# Tuning a nanobody against a BrnT family toxin

The starting design was a 118-residue nanobody that lay across a strand of its target, a bacterial BrnT family toxin, and touched the protein with all three CDR loops. Every structure and binding effect here is a computed estimate that experiments would have to confirm.

Target sequence: MSFEYDPQKAKTNQQKHGVSFAEAEMVFFDPLAIHDLDPDSTTEERFIAVGMGNMGSLLVVVYTLRGDIIRLISARRATKQERKTYETGI

Starting nanobody: QVQLQESGGGLVQPGGSLRLSCAASGFFIRDAEMSWVRQAPGEGREWVSSITNHIGMIYYADSVKGRFTIARDNVKNTLYLLMDSLKSDDTAVYYCARRSYVEIEPSWGQGTQVTVSS

Here is the predicted structure of the unmutated complex.
Amino acid sequence: MSFEYDPQKAKTNQQKHGVSFAEAEMVFFDPLAIHDLDPDSTTEERFIAVGMGNMGSLLVVVYTLRGDIIRLISARRATKQERKTYETGI
Amino acid sequence: QVQLQESGGGLVQPGGSLRLSCAASGFFIRDAEMSWVRQAPGEGREWVSSITNHIGMIYYADSVKGRFTIARDNVKNTLYLLMDSLKSDDTAVYYCARRSYVEIEPSWGQGTQVTVSS
Repeated sequence: MSFEYDPQKAKTNQQKHGVSFAEAEMVFFDPLAIHDLDPDSTTEERFIAVGMGNMGSLLVVVYTLRGDIIRLISARRATKQERKTYETGI
Repeated sequence: QVQLQESGGGLVQPGGSLRLSCAASGFFIRDAEMSWVRQAPGEGREWVSSITNHIGMIYYADSVKGRFTIARDNVKNTLYLLMDSLKSDDTAVYYCARRSYVEIEPSWGQGTQVTVSS
């Protein structure tokens, strides 16, 4: 499992949301994470992962897939509703 | 409209095998997290296995690991659960589920009964 990202977007994301892409990568190791198609996808298919980062925060990570490489686009903390969806489980 | 339809359940002897199918419509299963969940009479729902979207990471509950295999056919838009070495404890109604990050409740099918008689 390999990750990539634009370093400038990672910096901007941390300034705006307080979430590093290093923490966001850890969501992909959460076996309880929710993966779904990003409804705002228009030209390139984007996906959303909702899962736990390694600092105890529930995160929402937007990403694309380039072959076997996961390209991180953005990461933020989950809303109350997204947290409830995650915590309800399957 | 999202629809899921499970099939392939039945009565088997202990040690037997079954393959469950879940036909999906209204979405592409390769874009979603798909899960199998089971419910025995008088009990809560128990998660069995999941396969993630295009990434294709696969997870199993400890109770079925090594005996069950989740698979999908993206052309037929169908999810499978291959069950081997069945035990009486595996008796339950098995449901196929699709999670969405915005909906608290998953989408479910009607279920298919699996009975392992000793």

Residues are numbered sequentially along each chain, without an antibody numbering scheme.

The interface centered on the target strand from I34 to L37. Binder D31 and E33 made backbone-to-backbone hydrogen bonds with it, while binder R98, S100 and Y101 converged on target D36. CDR2 covered a largely hydrophobic patch that included target F28, F47, Y63 and L65. CDR3 reached the target helix around K84, and several binder residues, including framework W47 and W108, surrounded the target's last residue, I90. This design served as the first lead.

## 1. I55->T + Y59->L + V102->D

This mutant was a predicted regression from the current lead. Binder I55 had rested against target F28, Y63, L65 and I70, binder Y59 had lain on target P31, and binder V102 had only grazed the helix. The mutant could not be placed reliably, so its contacts are unknown. Shrinking two side chains that met hydrophobic surface may have hurt, but no single edit can be blamed.

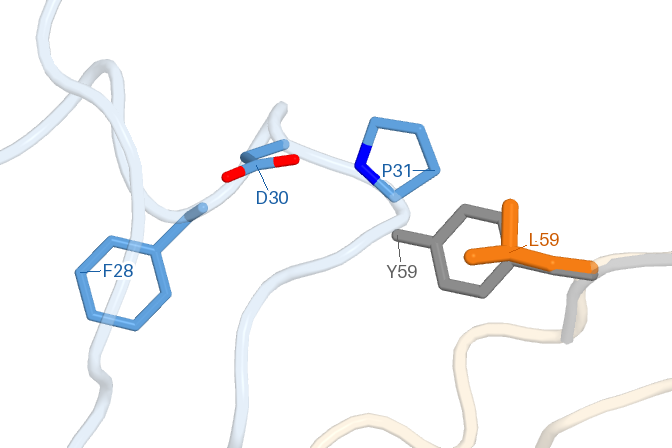
Y59->L near target F28, D30 and P31, with the mutant laid onto the earlier pose, the old side chain gray, the new one orange and target residues blue. Dashes in these pictures mark polar contacts in a single prediction; a bond that most other predictions lack is treated as absent in the text.

## 2. I104->S

For I104->S, we'd expect binding on par with the current lead's. The CDR3 isoleucine had leaned on target K84 and T88, whereas serine only brushed T85 and T88. Meanwhile, binder Y101 gained a hydrogen bond to target E82 and binder V102 settled against target P39, perhaps offsetting the loss. The edit was not kept.

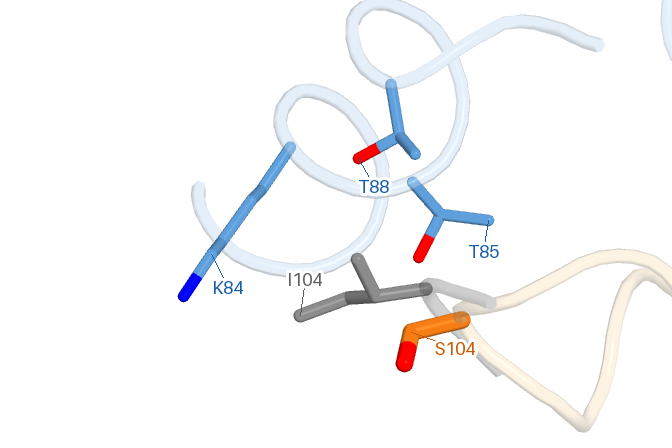
I104->S beside target K84, T85 and T88.

## 3. I104->L

I104->L left predicted binding about where it was. Leucine preserves the size and hydrophobicity that isoleucine had offered the target helix, but the mutant's pose was too uncertain to show whether those contacts survived. Isoleucine stayed.

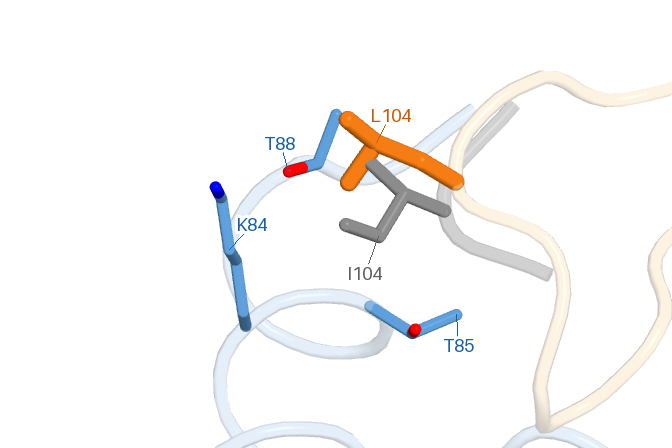
I104->L beside target K84, T85 and T88.

## 4. S35->I

With S35->I, the binder was predicted to bind far more strongly than the current lead. The CDR1 serine had sat against target I90, yet the larger isoleucine only skimmed G89 and I90, so direct contact does not explain the gain.

The surroundings shifted, though. Binder W47 picked up target P31 and L32, and binder E33 traded its backbone-to-backbone bond with target H35 for one made through its side chain. Binder D31 lost its bond to target L37, and binder N53 left target H35. The added bulk may have reseated the nanobody in a more favorable position. This mutant became the current lead.

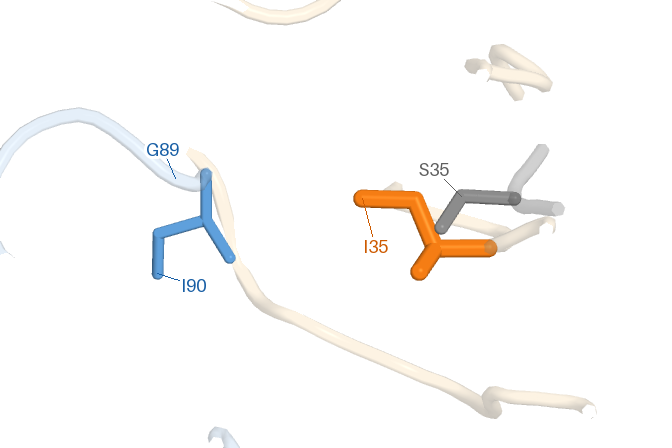
S35->I next to target G89 and I90.

## 5. V102->S

The binder bearing V102->S performed like the current lead in the predictions. In CDR3, valine had made glancing contact with target D36 and P39, and serine kept only a light touch on D36. Such a peripheral side chain probably contributed little either way, and the lead was unchanged.

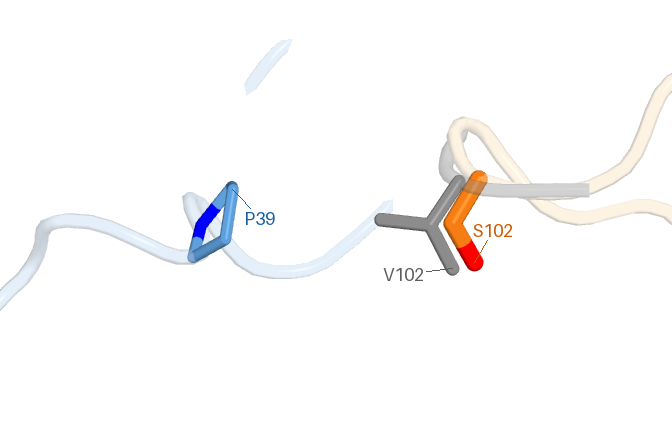
V102->S near target P39.

## 6. E33->L

For E33->L, the computed call was far worse. The CDR1 glutamate had hydrogen-bonded to the backbone of target H35. Leucine still bonded there through its own backbone, but its side chain cannot accept a hydrogen bond. Binder R99 also lost its bonds to the backbone of target L32 and A33. New CDR2 contacts with target H35, L65 and I70 apparently could not make up for the thinner polar network.

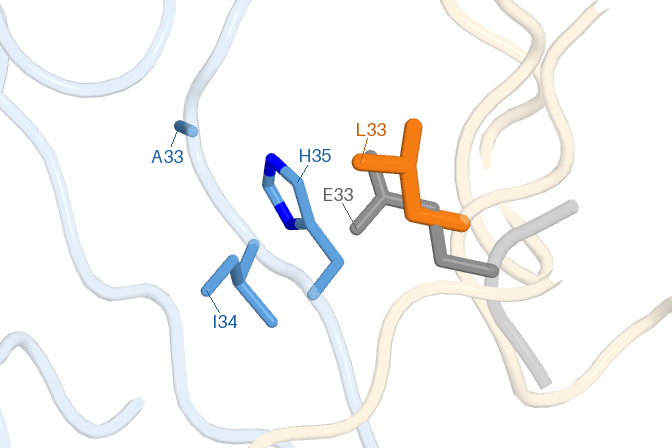
E33->L alongside target A33, I34 and H35.

## 7. Y59->K + R99->S + Y101->H

These edits were modelled as a large step back from the current lead. Binder Y59 had bonded to the backbone of target F28, and binder R99 to that of target L32, A33 and G89. Binder Y101 had spread over target D36, P39, I48, V50 and E82. No dependable pose emerged for the mutant. Replacing three well-connected side chains at once probably removed too much, though their shares cannot be separated.

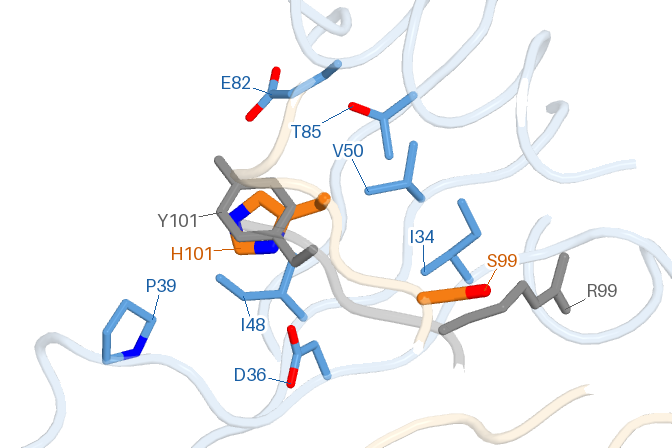
Y101->H and R99->S among target I34, D36, P39, I48, V50, E82 and T85.

## 8. N53->R + H54->N + Y59->V

We'd expect this CDR2 mutant to bind more weakly than the current lead. Binder N53 and H54 had both pressed against target F47. The new R53 formed a salt bridge with target E45 instead, and N54 hardly reached F47. Binder V59 retained the contact with target P31 but lacked tyrosine's bond to the backbone of target F28. The salt bridge may have been worth less than the contacts given up.

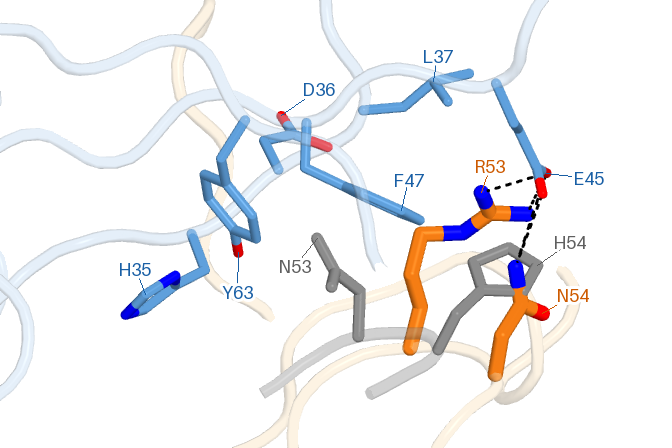
N53->R and H54->N with target H35, D36, L37, E45, F47 and Y63.

## 9. E33->V

E33->V sharply weakened predicted binding. Valine rested on target H35 without glutamate's hydrogen bond. Binder R99 was disturbed again, losing its bonds to the backbone of target A33 and G89 while gaining one to Y86. Two hydrophobic replacements had now fared similarly, which suggests that this position needs a side chain able to bond with the strand's backbone.

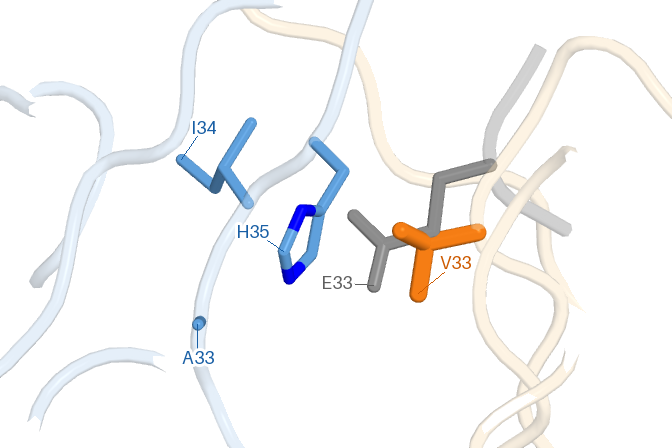
E33->V alongside target A33, I34 and H35.

## 10. H54->G

With H54->G, the binder was computed to bind more strongly than the current lead. Histidine had lain against target F47, which glycine scarcely touched, and binder I55 lost its contact with target L65. These losses do not account for an improvement. Possibly removing the ring relieved crowding or let CDR2 turn more comfortably. The edit was carried forward alongside S35->I.

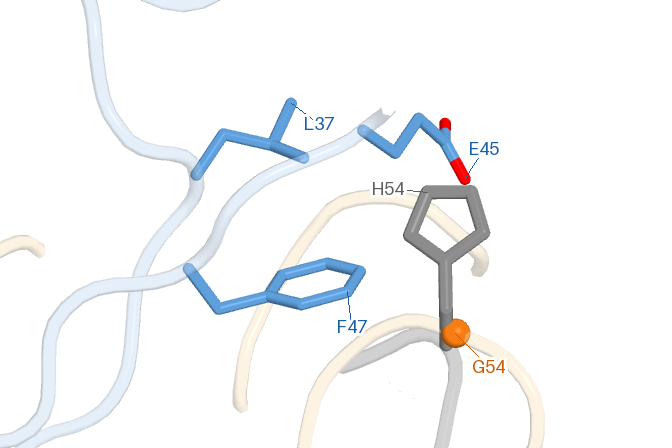
H54->G near target L37, E45 and F47.

## 11. F28->T + I55->D + M57->I

The binder bearing these three edits outperformed the current lead in the predictions. Binder position 28, in CDR1, had no lasting target contact before or after. Binder I55 had touched target G67, while D55 found no stable partner. Binder M57 had covered target F28, Y63 and I70, and I57 covered F28, L65 and I70. Elsewhere, binder Y101 lost its hydrogen bond to target E82.

The stiffer, branched isoleucine may suit that hydrophobic patch, and aspartate may suit a loop position open to water, but no edit was tested alone. All three joined the lead.

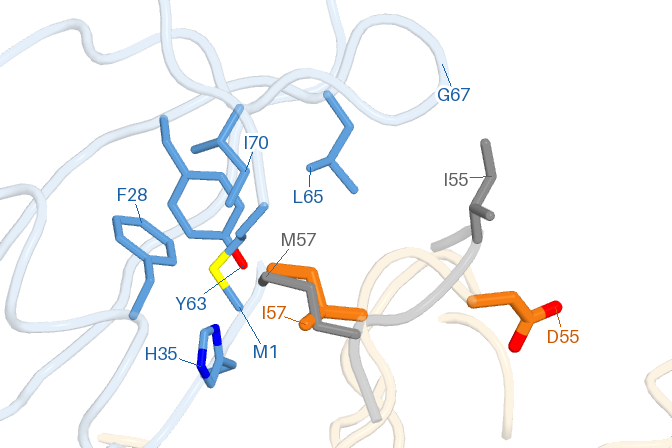
M57->I and I55->D with target M1, F28, H35, Y63, L65, G67 and I70.

## 12. G54->T

For G54->T, the computed call was no real difference. Threonine restored contact with target F47, while binder I57 slipped off target I70, perhaps an even trade. Glycine was retained, although its special flexibility seemed unnecessary, since another small residue did about as well.

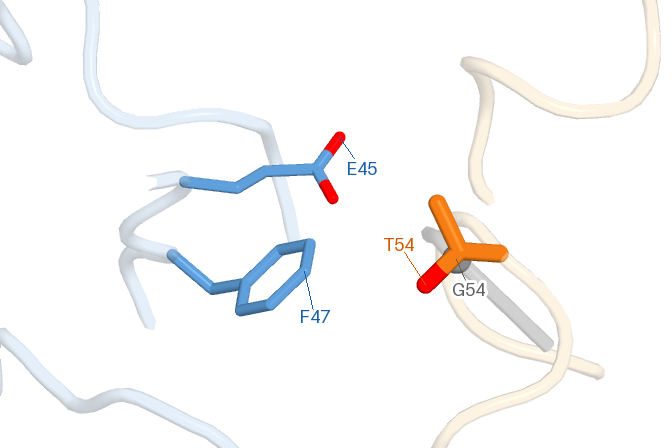
G54->T near target E45 and F47.

## 13. G56->Q + V102->K + P106->L

This combination was a large predicted regression from the current lead. Binder Q56 made fuller contact with target L65 than glycine had, while binder K102 lost valine's faint touch on target T85. Binder P106 had sat against target G89, but leucine only grazed G89 and I90.

Despite some gains elsewhere, binder R30 lost a salt bridge with target E45, binder E33 left target I34, and binder N53 lost its bond to the backbone of target D36. Removing proline may have loosened CDR3, though either of the other edits could also be responsible.

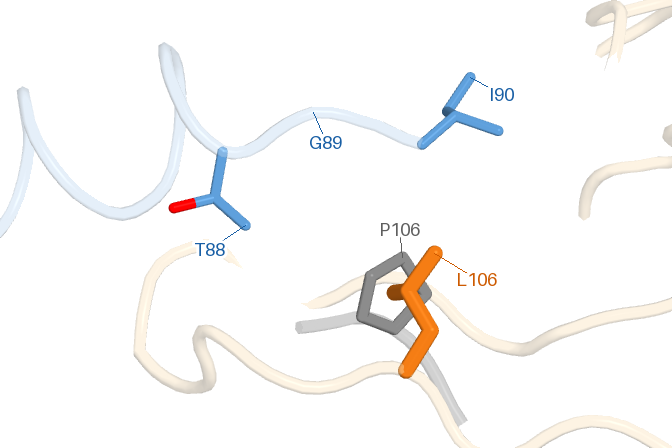
P106->L beside target T88, G89 and I90.

## 14. E33->L + N53->D + I58->T

For this mutant, we'd expect binding to be far weaker than the current lead's. Binder E33 and N53 had bonded to the backbone of target H35 and D36, respectively, while binder I58 had no consistent contact. The mutant's placement was uncertain. E33->L had already been costly in an earlier lead, so a disrupted hold on the strand is plausible, but the effect cannot be divided among the edits.

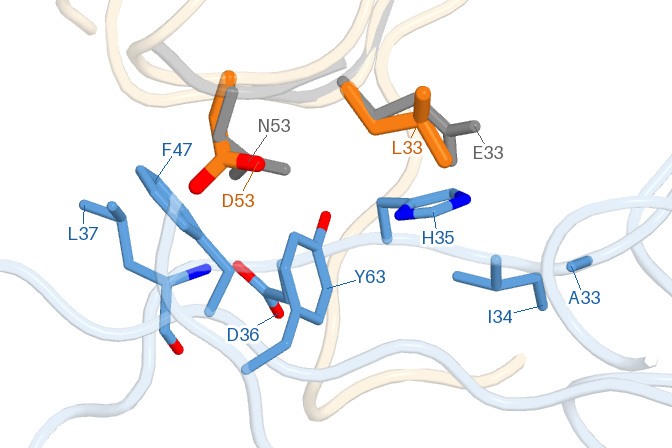
E33->L and N53->D laid onto the earlier pose, with target A33 through L37, F47 and Y63.

## 15. I104->E

I104->E greatly weakened modelled binding. Isoleucine had leaned on target K84 and made a backbone hydrogen bond to target T88. Glutamate held no steady contact, even with the positively charged K84, and binder R99 stopped resting against target G89. Serine and leucine had been tolerated here, so the negative charge may be the problem. Those edits were made in the starting design, however, and the position may have mattered more in this lead.

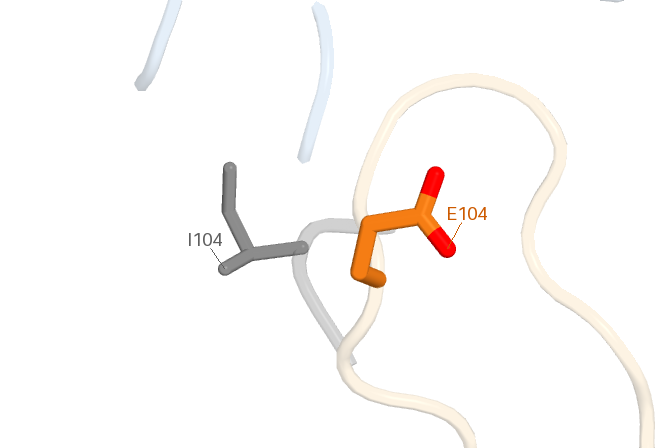
I104->E, with the old binder laid onto the new pose and no target residue close enough to draw.

## 16. N53->D

With N53->D alone, the binder was predicted to bind far more weakly than the current lead. Asparagine had nestled against target D36 and F47 and bonded to the D36 backbone. Aspartate has nearly the same shape, but its side chain cannot donate a hydrogen bond and would bring negative charge close to target D36 and E45. That explanation remains an inference, because the mutant had no trustworthy pose.

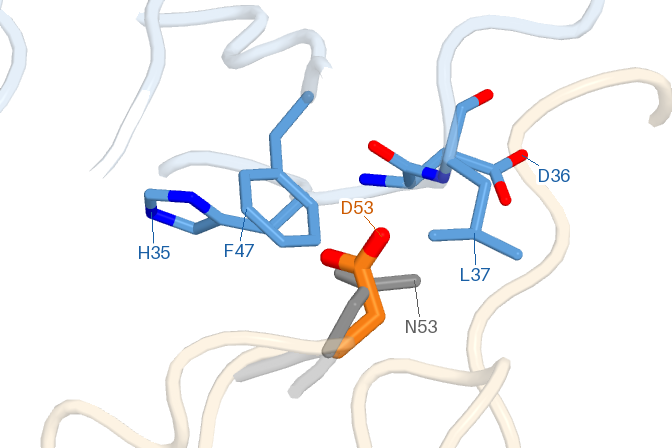
N53->D laid onto the earlier pose, with target H35, D36, L37 and F47.

## 17. Y101->N

The binder bearing Y101->N fell far short of the current lead in the predictions. The CDR3 tyrosine had lain across target D36, I48, V50 and E82, with its backbone bonded to D36. The mutant could not be positioned with confidence, but asparagine is probably too small and polar to replace an aromatic ring over I48 and V50.

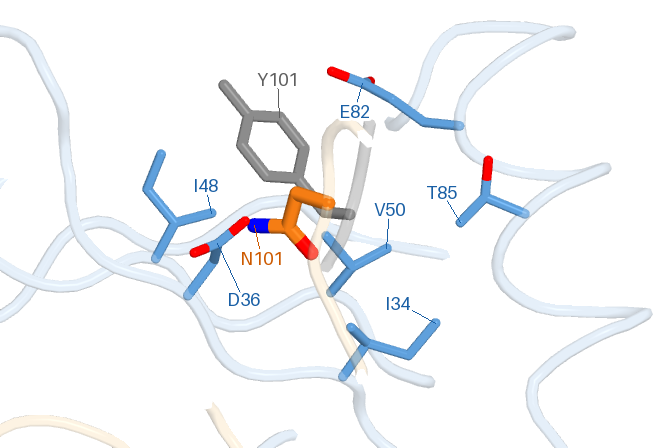
Y101->N laid onto the earlier pose, with target I34, D36, I48, V50, E82 and T85.

## What this target wants from a binder

The best design overall was mutant 11, carrying F28->T + S35->I + H54->G + I55->D + M57->I. Its predicted binding was far better than the starting design's, and its interface was modelled with confidence.

Final nanobody: QVQLQESGGGLVQPGGSLRLSCAASGFTIRDAEMIWVRQAPGEGREWVSSITNGDGIIYYADSVKGRFTIARDNVKNTLYLLMDSLKSDDTAVYYCARRSYVEIEPSWGQGTQVTVSS

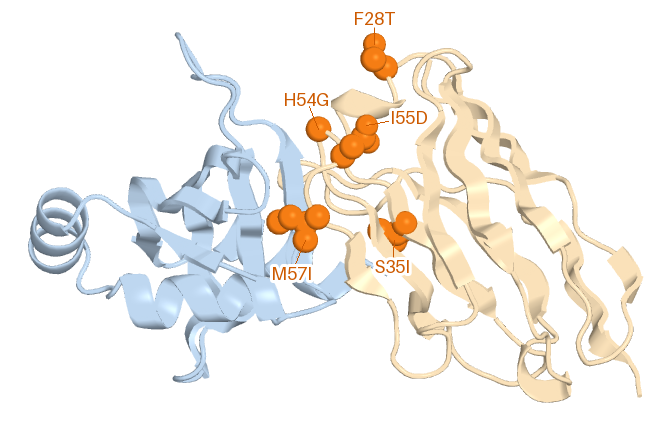
The whole final complex, with the target pale blue, the binder pale orange and side chains that differ from the start shown as orange spheres.

The predictions favor a polar hold on the target's I34 to L37 strand, with binder E33 and N53 bonding to its backbone. Beside them, they favor a large aromatic at binder position 101 to cover target I48 and V50. Binder R99 and Y59 added further bonds to the target backbone, though they were only ever changed alongside other residues.

Around that core, the favored design used hydrophobic contacts: binder I57 on target F28, L65 and I70, and binder W47 and W108 on target I90. The predictions also favor isoleucine over serine at binder position 35 and a small residue at 54.

They argue against hydrophobic replacements for binder E33, acidic side chains at 53 or 104, and a small polar residue in place of Y101.